A loop proline, flanked by a methionine and a valine, lay at the centre of the site addressed on ferrous iron transport protein A from Propionispora. The binder was an antibody Fv. All structures were predicted, and all changes in binding came from a computational assessment of those interfaces, not from measurement.

Target sequence: MNLTQLKSGDAGLITALQRLSGADQRKLIAFGLVPGALLQVLQTMPVYVVKIENTELALDYEMARAIVVRRKF

Starting design: VH: EVQLQQSGPDLVKPGASVKISCKTSGYTFTDSIMHWVKQSHGKSLEWIGGIHIPQDEYSYNQKFKDKATMTVDKSSSTGYMELRSLTSEDSAVYYCTREDYSEDSGSTRFYWGQGTLVTVSS VL: DIQMTQTTSSLSASLGDRVTITCSASQGFIKFFNWYQQKPDGTVKLLIYYADKLASGVPSRFSGSGSGTDYSLTISNLEPEDIATYYCQQYLNLPLTFGGGTKLEIK

In silico complex, binder last:
Amino acid sequence: MNLTQLKSGDAGLITALQRLSGADQRKLIAFGLVPGALLQVLQTMPVYVVKIENTELALDYEMARAIVVRRKF
Amino acid sequence: EVQLQQSGPDLVKPGASVKISCKTSGYTFTDSIMHWVKQSHGKSLEWIGGIHIPQDEYSYNQKFKDKATMTVDKSSSTGYMELRSLTSEDSAVYYCTREDYSEDSGSTRFYWGQGTLVTVSS
Amino acid sequence: DIQMTQTTSSLSASLGDRVTITCSASQGFIKFFNWYQQKPDGTVKLLIYYADKLASGVPSRFSGSGSGTDYSLTISNLEPEDIATYYCQQYLNLPLTFGGGTKLEIK
């Protein structure tokens, strides 16, 4: 499943990044959005906002759907 | 290509209700957000509310929460907005718009309907 | 709420001119910023998304730039079909907010 399938307040374990340009992938990696990282969804509208440790990052739909996750309870 | 087709113009009396439709075509059912926007004559655009369709999440501009009701029929890819207790201040053009991405480009897009004129006459 | 301000409400220019329309936001933010064209018949089209990315099917004479709170739309080589009102819009936070518009007229 990808990040856009999570609701506000959900947590997800990142398992892969897919279908991104090298530049976009480097940006996500620089902010800690890598396989093995845990994210929390803070906002889904109008764009996705996620929290990784102490960093909040806004993602457009294209970037959000490229983040493969497993829902964490 | 994503296309949004809105219902035709309405002339209505004060105190009545109107329901505007917005049918989306030209894509598969993917994650998308539908917004409704008001444009009064000679005035700026105002956001009424939005629906995160896959998550069934609704958000209204506080200004419109007692005026507008948004619904979605996922099976027909059609959104609706009902305006109730109409007054002359509700006379405007109403747009639906969708936050979608293009499958070919992979970029988020904002696609707009043609607008629906609502005229409230006494 | 993020307030969007277009201080110029109308502009007159000649065919072939370079025209710049500006928009400022009340808060510092990221590039979740659109430019729209509204034709006199009411048709609204996205021109620029993410502050500087050209939407599909939009002529290359349109471009967007800016960062922080200050953004601009540039039309190089103005053409007759560019008679329209241009709106900026932020899409970082709800409510979505729009500038007041800049009406472009050709002399």

Numbering is sequential along each chain. Binder residues are labelled heavy or light, and unlabelled residues belong to the target.

In the starting model, the proline, P46, was surrounded by heavy I33, heavy E99, light Y91, light L94 and light L96. The second hypervariable loop of the heavy chain (CDR-H2) met T44, M45, Y48 and the segment from T4 to K7, while heavy D31 and heavy Y101 rested against Y61. This design served as the first lead.

## Mutant 1

E to P at heavy position 99, Y to G at light position 91 and L to I at light position 92 together reduced predicted binding. Heavy E99 had packed against P46, light Y91 against P46 and V47, and the light L92 backbone had hydrogen-bonded to Q43. The mutant could not be placed reliably, so a loss of cover around P46 was only an inference.

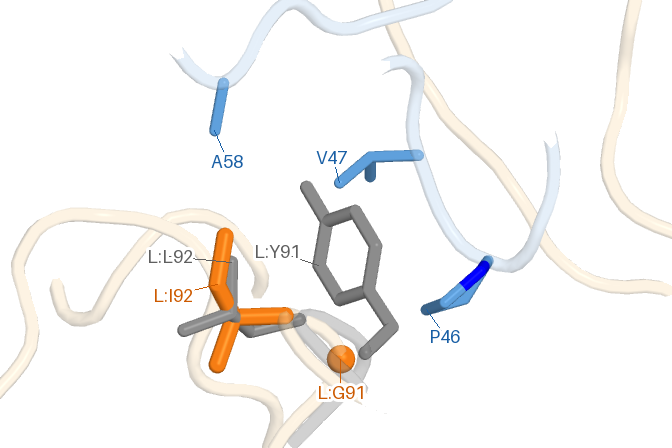
Y to G at light position 91 and L to I at light position 92 near P46, V47 and A58, with old side chains gray, new ones orange and target residues blue. Throughout, dashed lines are the polar contacts of just the one model drawn; only those that persist from model to model count as bonds in the text.

## Mutant 2

G to Q at heavy position 50 was strongly disfavored by the calculation. The glycine had only grazed M45, and no dependable model of the mutant complex emerged. Because glycine lacks a side chain, the position may have had no room for glutamine.

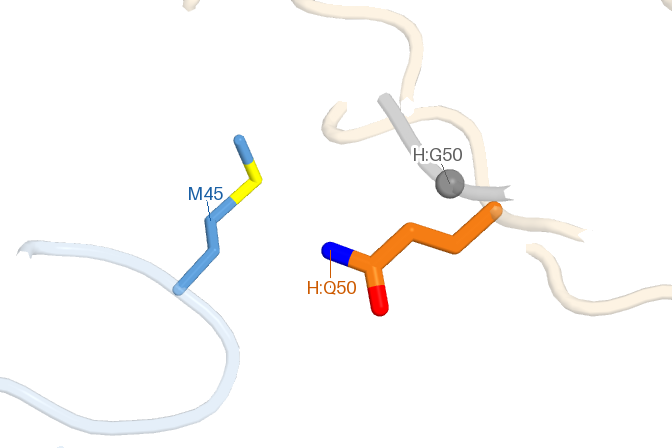
G to Q at heavy position 50, beside M45.

## Mutant 3

Q to N at heavy position 55 with Y to F at heavy position 101 improved predicted binding, and this mutant became the current lead. The glutamine had hydrogen-bonded to the backbone of T4, Q5 and L6; the shorter asparagine kept the L6 bond and added one to Y48. Phenylalanine preserved packing against Y61, and its backbone bonded to R65. Elsewhere, heavy E103 gained a salt bridge with R19 and heavy E57 settled against K7 and T44, although heavy H35 left M45. Neither mutation could be credited alone.

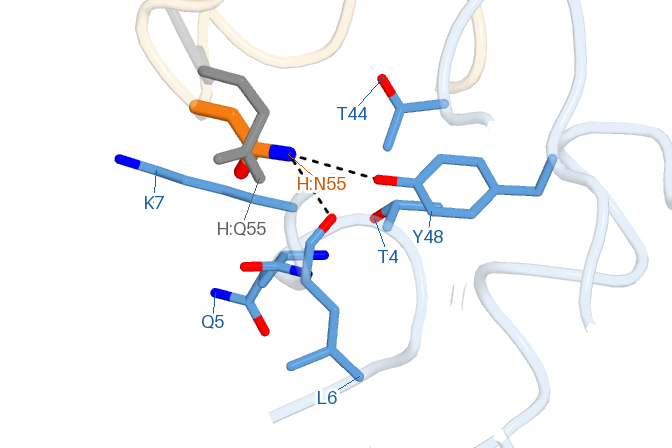
Q to N at heavy position 55, with T4 to K7, T44 and Y48.

## Mutant 4

E to D at heavy position 103 was predicted to be neutral and was not retained. The shorter acid lost the salt bridge with R19 and only brushed R65, while heavy R109 lost its bridge with E62. These charge pairs apparently contributed little.

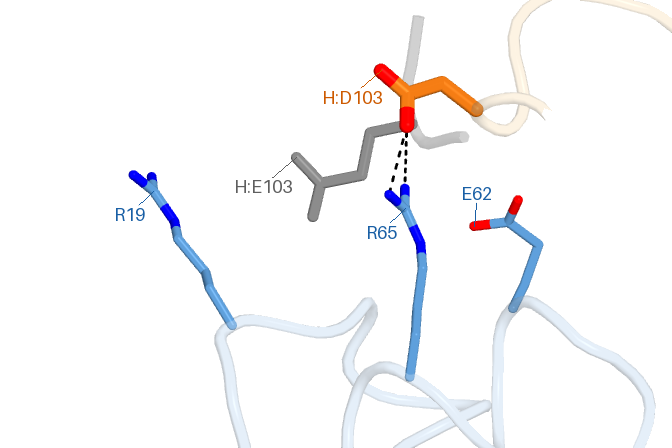
E to D at heavy position 103, with R19, E62 and R65.

## Mutant 5

Y to F at heavy position 58, E to R at heavy position 103 and L to E at light position 92 were predicted to be severely damaging. Previously, heavy Y58 had skimmed M45, heavy E103 had paired with R19 and the light L92 backbone had bonded to Q43. Charge reversal near R19 could have been repulsive, but without a trustworthy arrangement of the complex the cause remained unresolved.

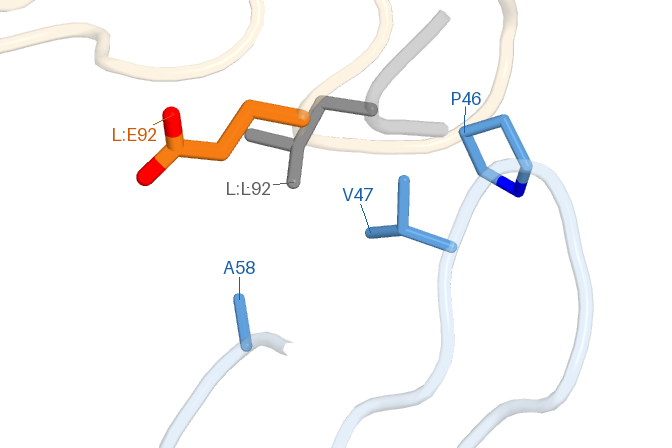
L to E at light position 92, with P46, V47 and A58.

## Mutant 6

P to I at heavy position 54, E to Q at heavy position 99 and L to P at light position 96 were favored by the calculation, and all were carried forward. Isoleucine reached Y61, whereas heavy P54 had made no lasting contact. Heavy E99, by then only marginally touching P46 and Y61, gave way to an amide that could donate a hydrogen bond to the P46 backbone, which a carboxylate cannot do. Light P96 kept the packing against P46. Heavy S59 also met M45 and the R19 salt bridge disappeared, but individual contributions could not be separated.

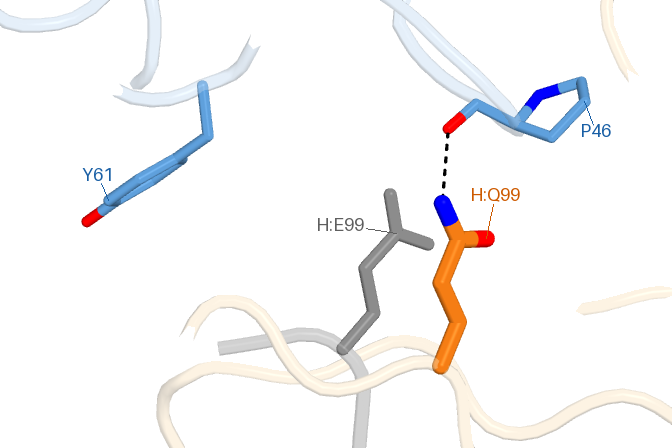
E to Q at heavy position 99, with P46 and Y61.

## Mutant 7

With N to D at heavy position 55, E to W at heavy position 57 and Y to I at light position 91, predicted binding was much weaker. In the current lead, heavy N55 bonded to the L6 backbone, heavy E57 bonded to S8 and T44, and light Y91 covered P46 and V47. The mutant's placement was uncertain, though a bulky indole would plausibly have disrupted this polar network.

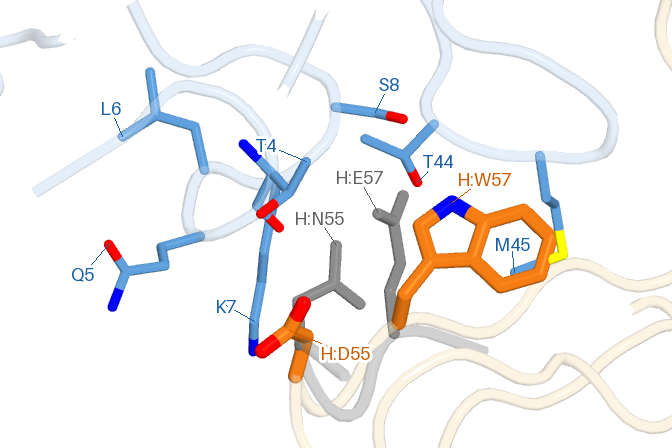
N to D at heavy position 55 and E to W at heavy position 57, laid onto the earlier design's pose, with T4 to S8, T44 and M45.

## Mutant 8

L to V at light position 94 left predicted binding essentially unchanged, and leucine was kept. It had touched Q43, M45 and P46, whereas the shorter valine reached only Q43. The additional packing therefore seemed dispensable.

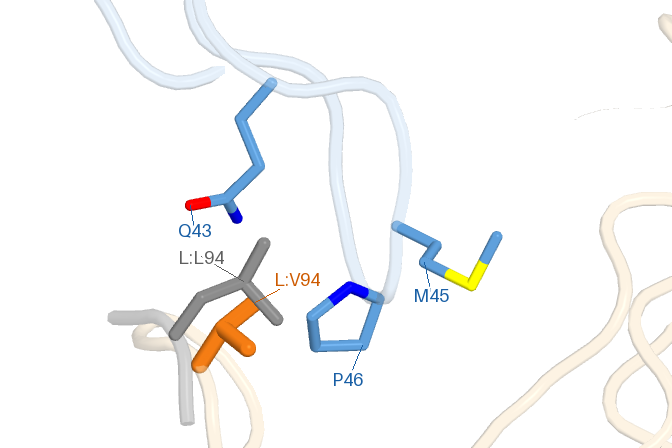
L to V at light position 94, with Q43, M45 and P46.

## Mutant 9

E to Q at heavy position 57 with N to P at light position 93 was predicted to be highly deleterious. Glutamine stayed against K7 but lost the hydrogen bonds to S8 and T44, suggesting that these donors preferred a carboxylate. Light N93 had scarcely touched Q43, yet with proline there the neighbouring light L92 backbone lost its bond to Q43, perhaps through a change in loop shape. Either mutation could have been responsible.

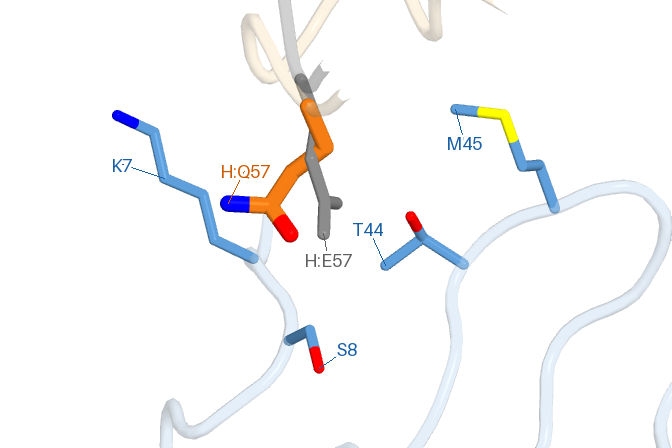
E to Q at heavy position 57, with K7, S8, T44 and M45.

## Mutant 10

H to N at heavy position 52 made predicted binding much stronger, and this mutant became the current lead. Asparagine kept the histidine's hydrogen bonds to Y48 and the T44 backbone while giving up its packing against T44 and M45. Meanwhile, heavy I33 gained contact with P46 and heavy N55 bonded to T44. The smaller side chain probably let its neighbours fit more closely while still satisfying the same polar groups.

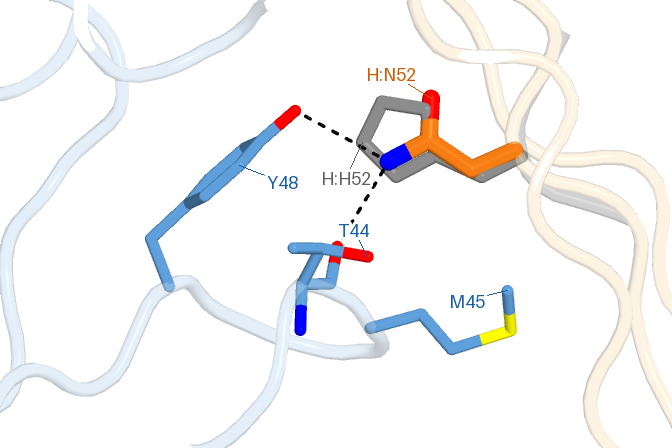
H to N at heavy position 52, with T44, M45 and Y48.

## Mutant 11

I to F at heavy position 33, S to R at heavy position 59 and L to G at light position 92 were disfavored by the calculation. Phenylalanine extended the packing from M45 and P46 to T44 and Y48, arginine added a bond to S8, and glycine kept the backbone bond to Q43. However, heavy N52 exchanged its bonds to Y48 and the T44 backbone for one to the T44 side chain. The larger ring may have displaced it.

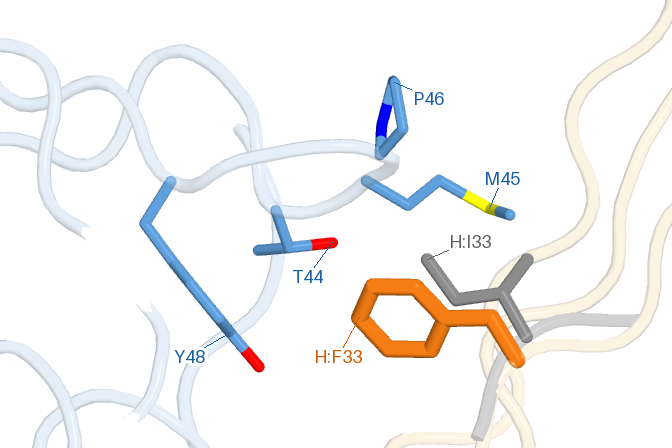
I to F at heavy position 33, with T44, M45, P46 and Y48.

## Mutant 12

D to S at heavy position 56 was predicted to be tolerated, without gain, and was not adopted. Both residues made only glancing contact with K7, so the negative charge appeared unimportant despite the nearby lysine.

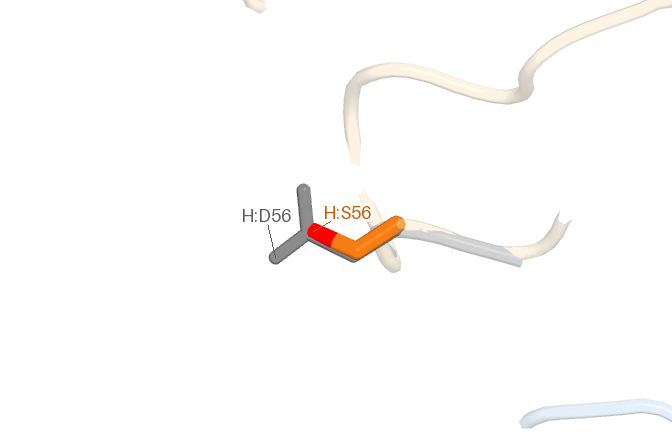
D to S at heavy position 56, with no target residue near enough to be drawn.

## Mutant 13

After I to V at heavy position 54, F to S at heavy position 101 and Y to L at light position 91, predicted binding was weaker. Valine still met T4 and Y61, and serine still touched Y61, but leucine kept only the P46 contact, losing V47. Heavy I33 also withdrew from P46. All three side chains were smaller and probably buried less of the target's nonpolar surface.

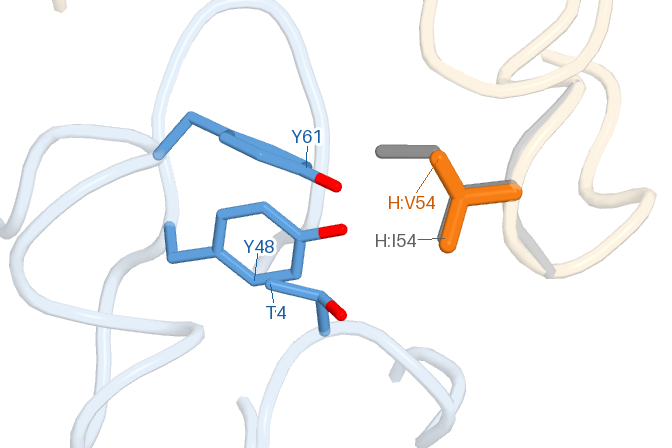
I to V at heavy position 54, with T4, Y48 and Y61.

## Mutant 14

N to L at heavy position 52, F to L at heavy position 101 and L to D at light position 92 sharply reduced predicted binding. Heavy L101 retained contact with Y61, and light D92 retained the backbone bond to Q43. Heavy L52 lay against T44 but could not reproduce the amide's hydrogen bonds, and heavy I54 lost T4 and Y61. These losses pointed to heavy position 52, although its mutation was not tested alone.

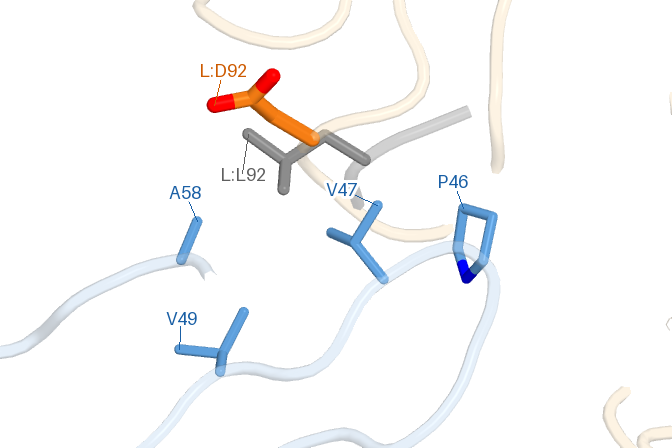
L to D at light position 92, with P46, V47, V49 and A58.

## Mutant 15

F to I at light position 32 with L to M at light position 94 was predicted to be deleterious. The phenyl ring had covered V47 and A58, which isoleucine hardly reached. Methionine kept M45 and P46 but lost Q43. Since light position 94 had accepted valine, the missing ring was the likelier cause, although valine had preserved the Q43 contact.

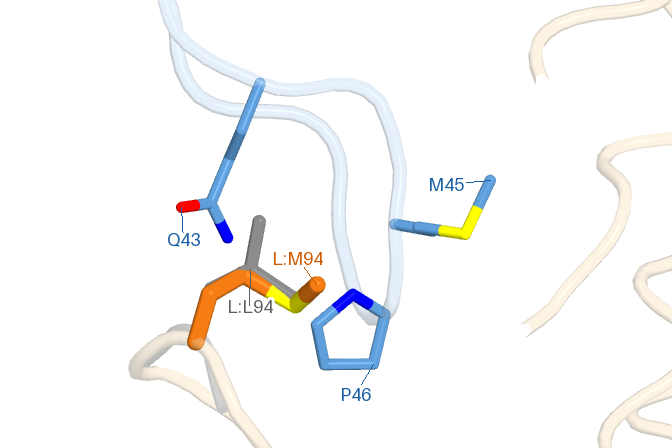
L to M at light position 94, with Q43, M45 and P46.

## Mutant 16

N to Y at heavy position 52 with L to S at light position 92 was heavily disfavored by the calculation. Tyrosine bonded to the T4 backbone and lay against T44, Y48 and Y61, but the asparagine's hydrogen bonds were gone. Heavy I54 lost T4 and Y61, and heavy N55 switched from T44 to Y48. As serine kept the backbone bond to Q43, crowding within CDR-H2 was the more plausible explanation.

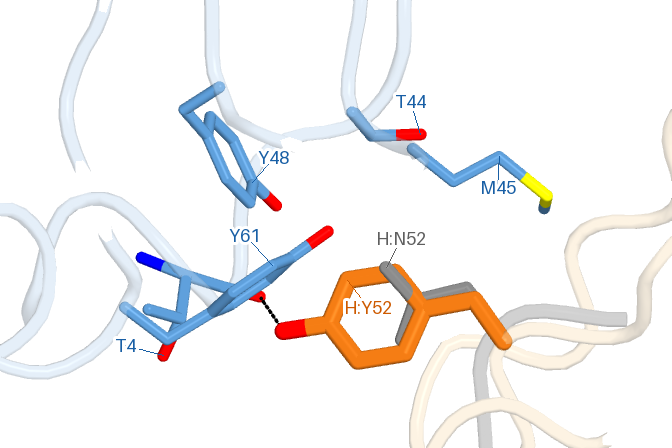
N to Y at heavy position 52, with T4, T44, M45, Y48 and Y61.

## Mutant 17

E to N at heavy position 103 was predicted to be neutral, and the current lead stood. Glutamate had only grazed E62, and asparagine similarly grazed R65, consistent with a position at the edge of the interface.

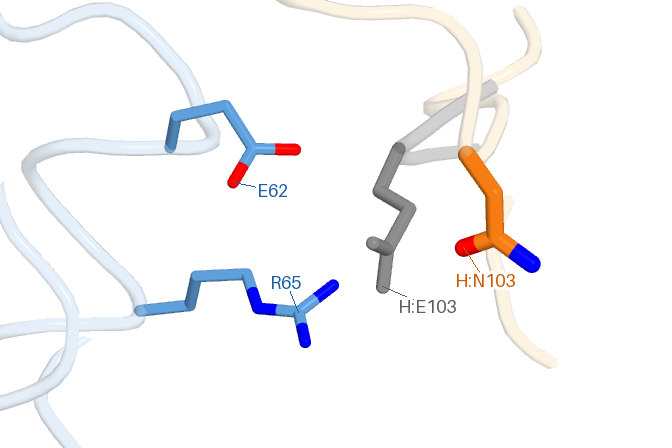
E to N at heavy position 103, with E62 and R65.

## Mutant 18

Q to M at heavy position 99 with Y to M at light position 91 was predicted to be damaging. Heavy Q99 had packed against P46 and bonded to its backbone, whereas heavy M99 made no persistent contact. Light M91 held P46 but lost V47, and heavy I33 also left P46. Flexible nonpolar chains seemed a poor substitute for the amide and ring together.

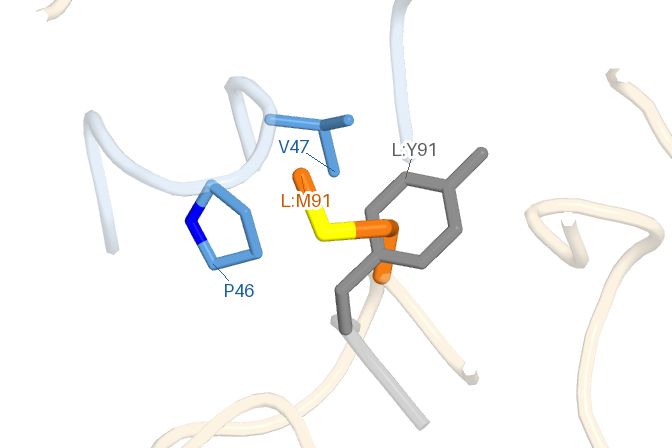
Y to M at light position 91, with P46 and V47.

## Final design and site preferences

The best design was mutant 10, with predicted binding much stronger than that of the starting design. It carried heavy N52, I54, N55, Q99 and F101, together with light P96, and its interface was modelled with confidence.

Final design: VH: EVQLQQSGPDLVKPGASVKISCKTSGYTFTDSIMHWVKQSHGKSLEWIGGINIINDEYSYNQKFKDKATMTVDKSSSTGYMELRSLTSEDSAVYYCTRQDFSEDSGSTRFYWGQGTLVTVSS VL: DIQMTQTTSSLSASLGDRVTITCSASQGFIKFFNWYQQKPDGTVKLLIYYADKLASGVPSRFSGSGSGTDYSLTISNLEPEDIATYYCQQYLNLPPTFGGGTKLEIK

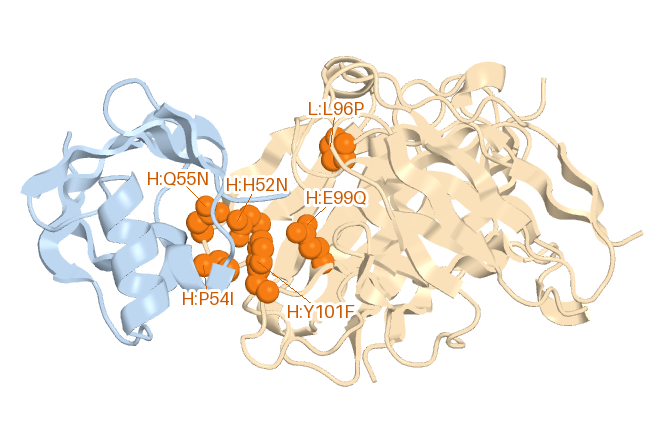
The whole final complex, with the target pale blue, the binder pale orange and side chains that differ from the start as orange spheres.

The predictions favored a nonpolar enclosure for M45, P46 and V47, formed by heavy I33 and by light F32, Y91, L94 and P96. Aromatic rings appeared preferable at light positions 32 and 91, although they were only ever replaced alongside other mutations. An amide at heavy position 99 satisfied the P46 backbone, and hydrophobic side chains at heavy positions 54 and 101 covered Y61.

Beside this enclosure, the calculation favored compact polar groups. The clearest case was asparagine at heavy position 52, bonding to Y48 and the T44 backbone. Asparagine at heavy position 55 and glutamate at heavy position 57 extended the network to L6, S8 and the T44 side chain, while light position 92 engaged Q43 through its backbone.

The predictions argued against glutamine in place of heavy G50 and, from combined mutations, against bulky or nonpolar residues at heavy position 52, a larger residue at heavy position 33, loss of the carboxylate at heavy position 57 and proline at light position 93. Modest changes at heavy positions 56 and 103, or valine at light position 94, made little predicted difference.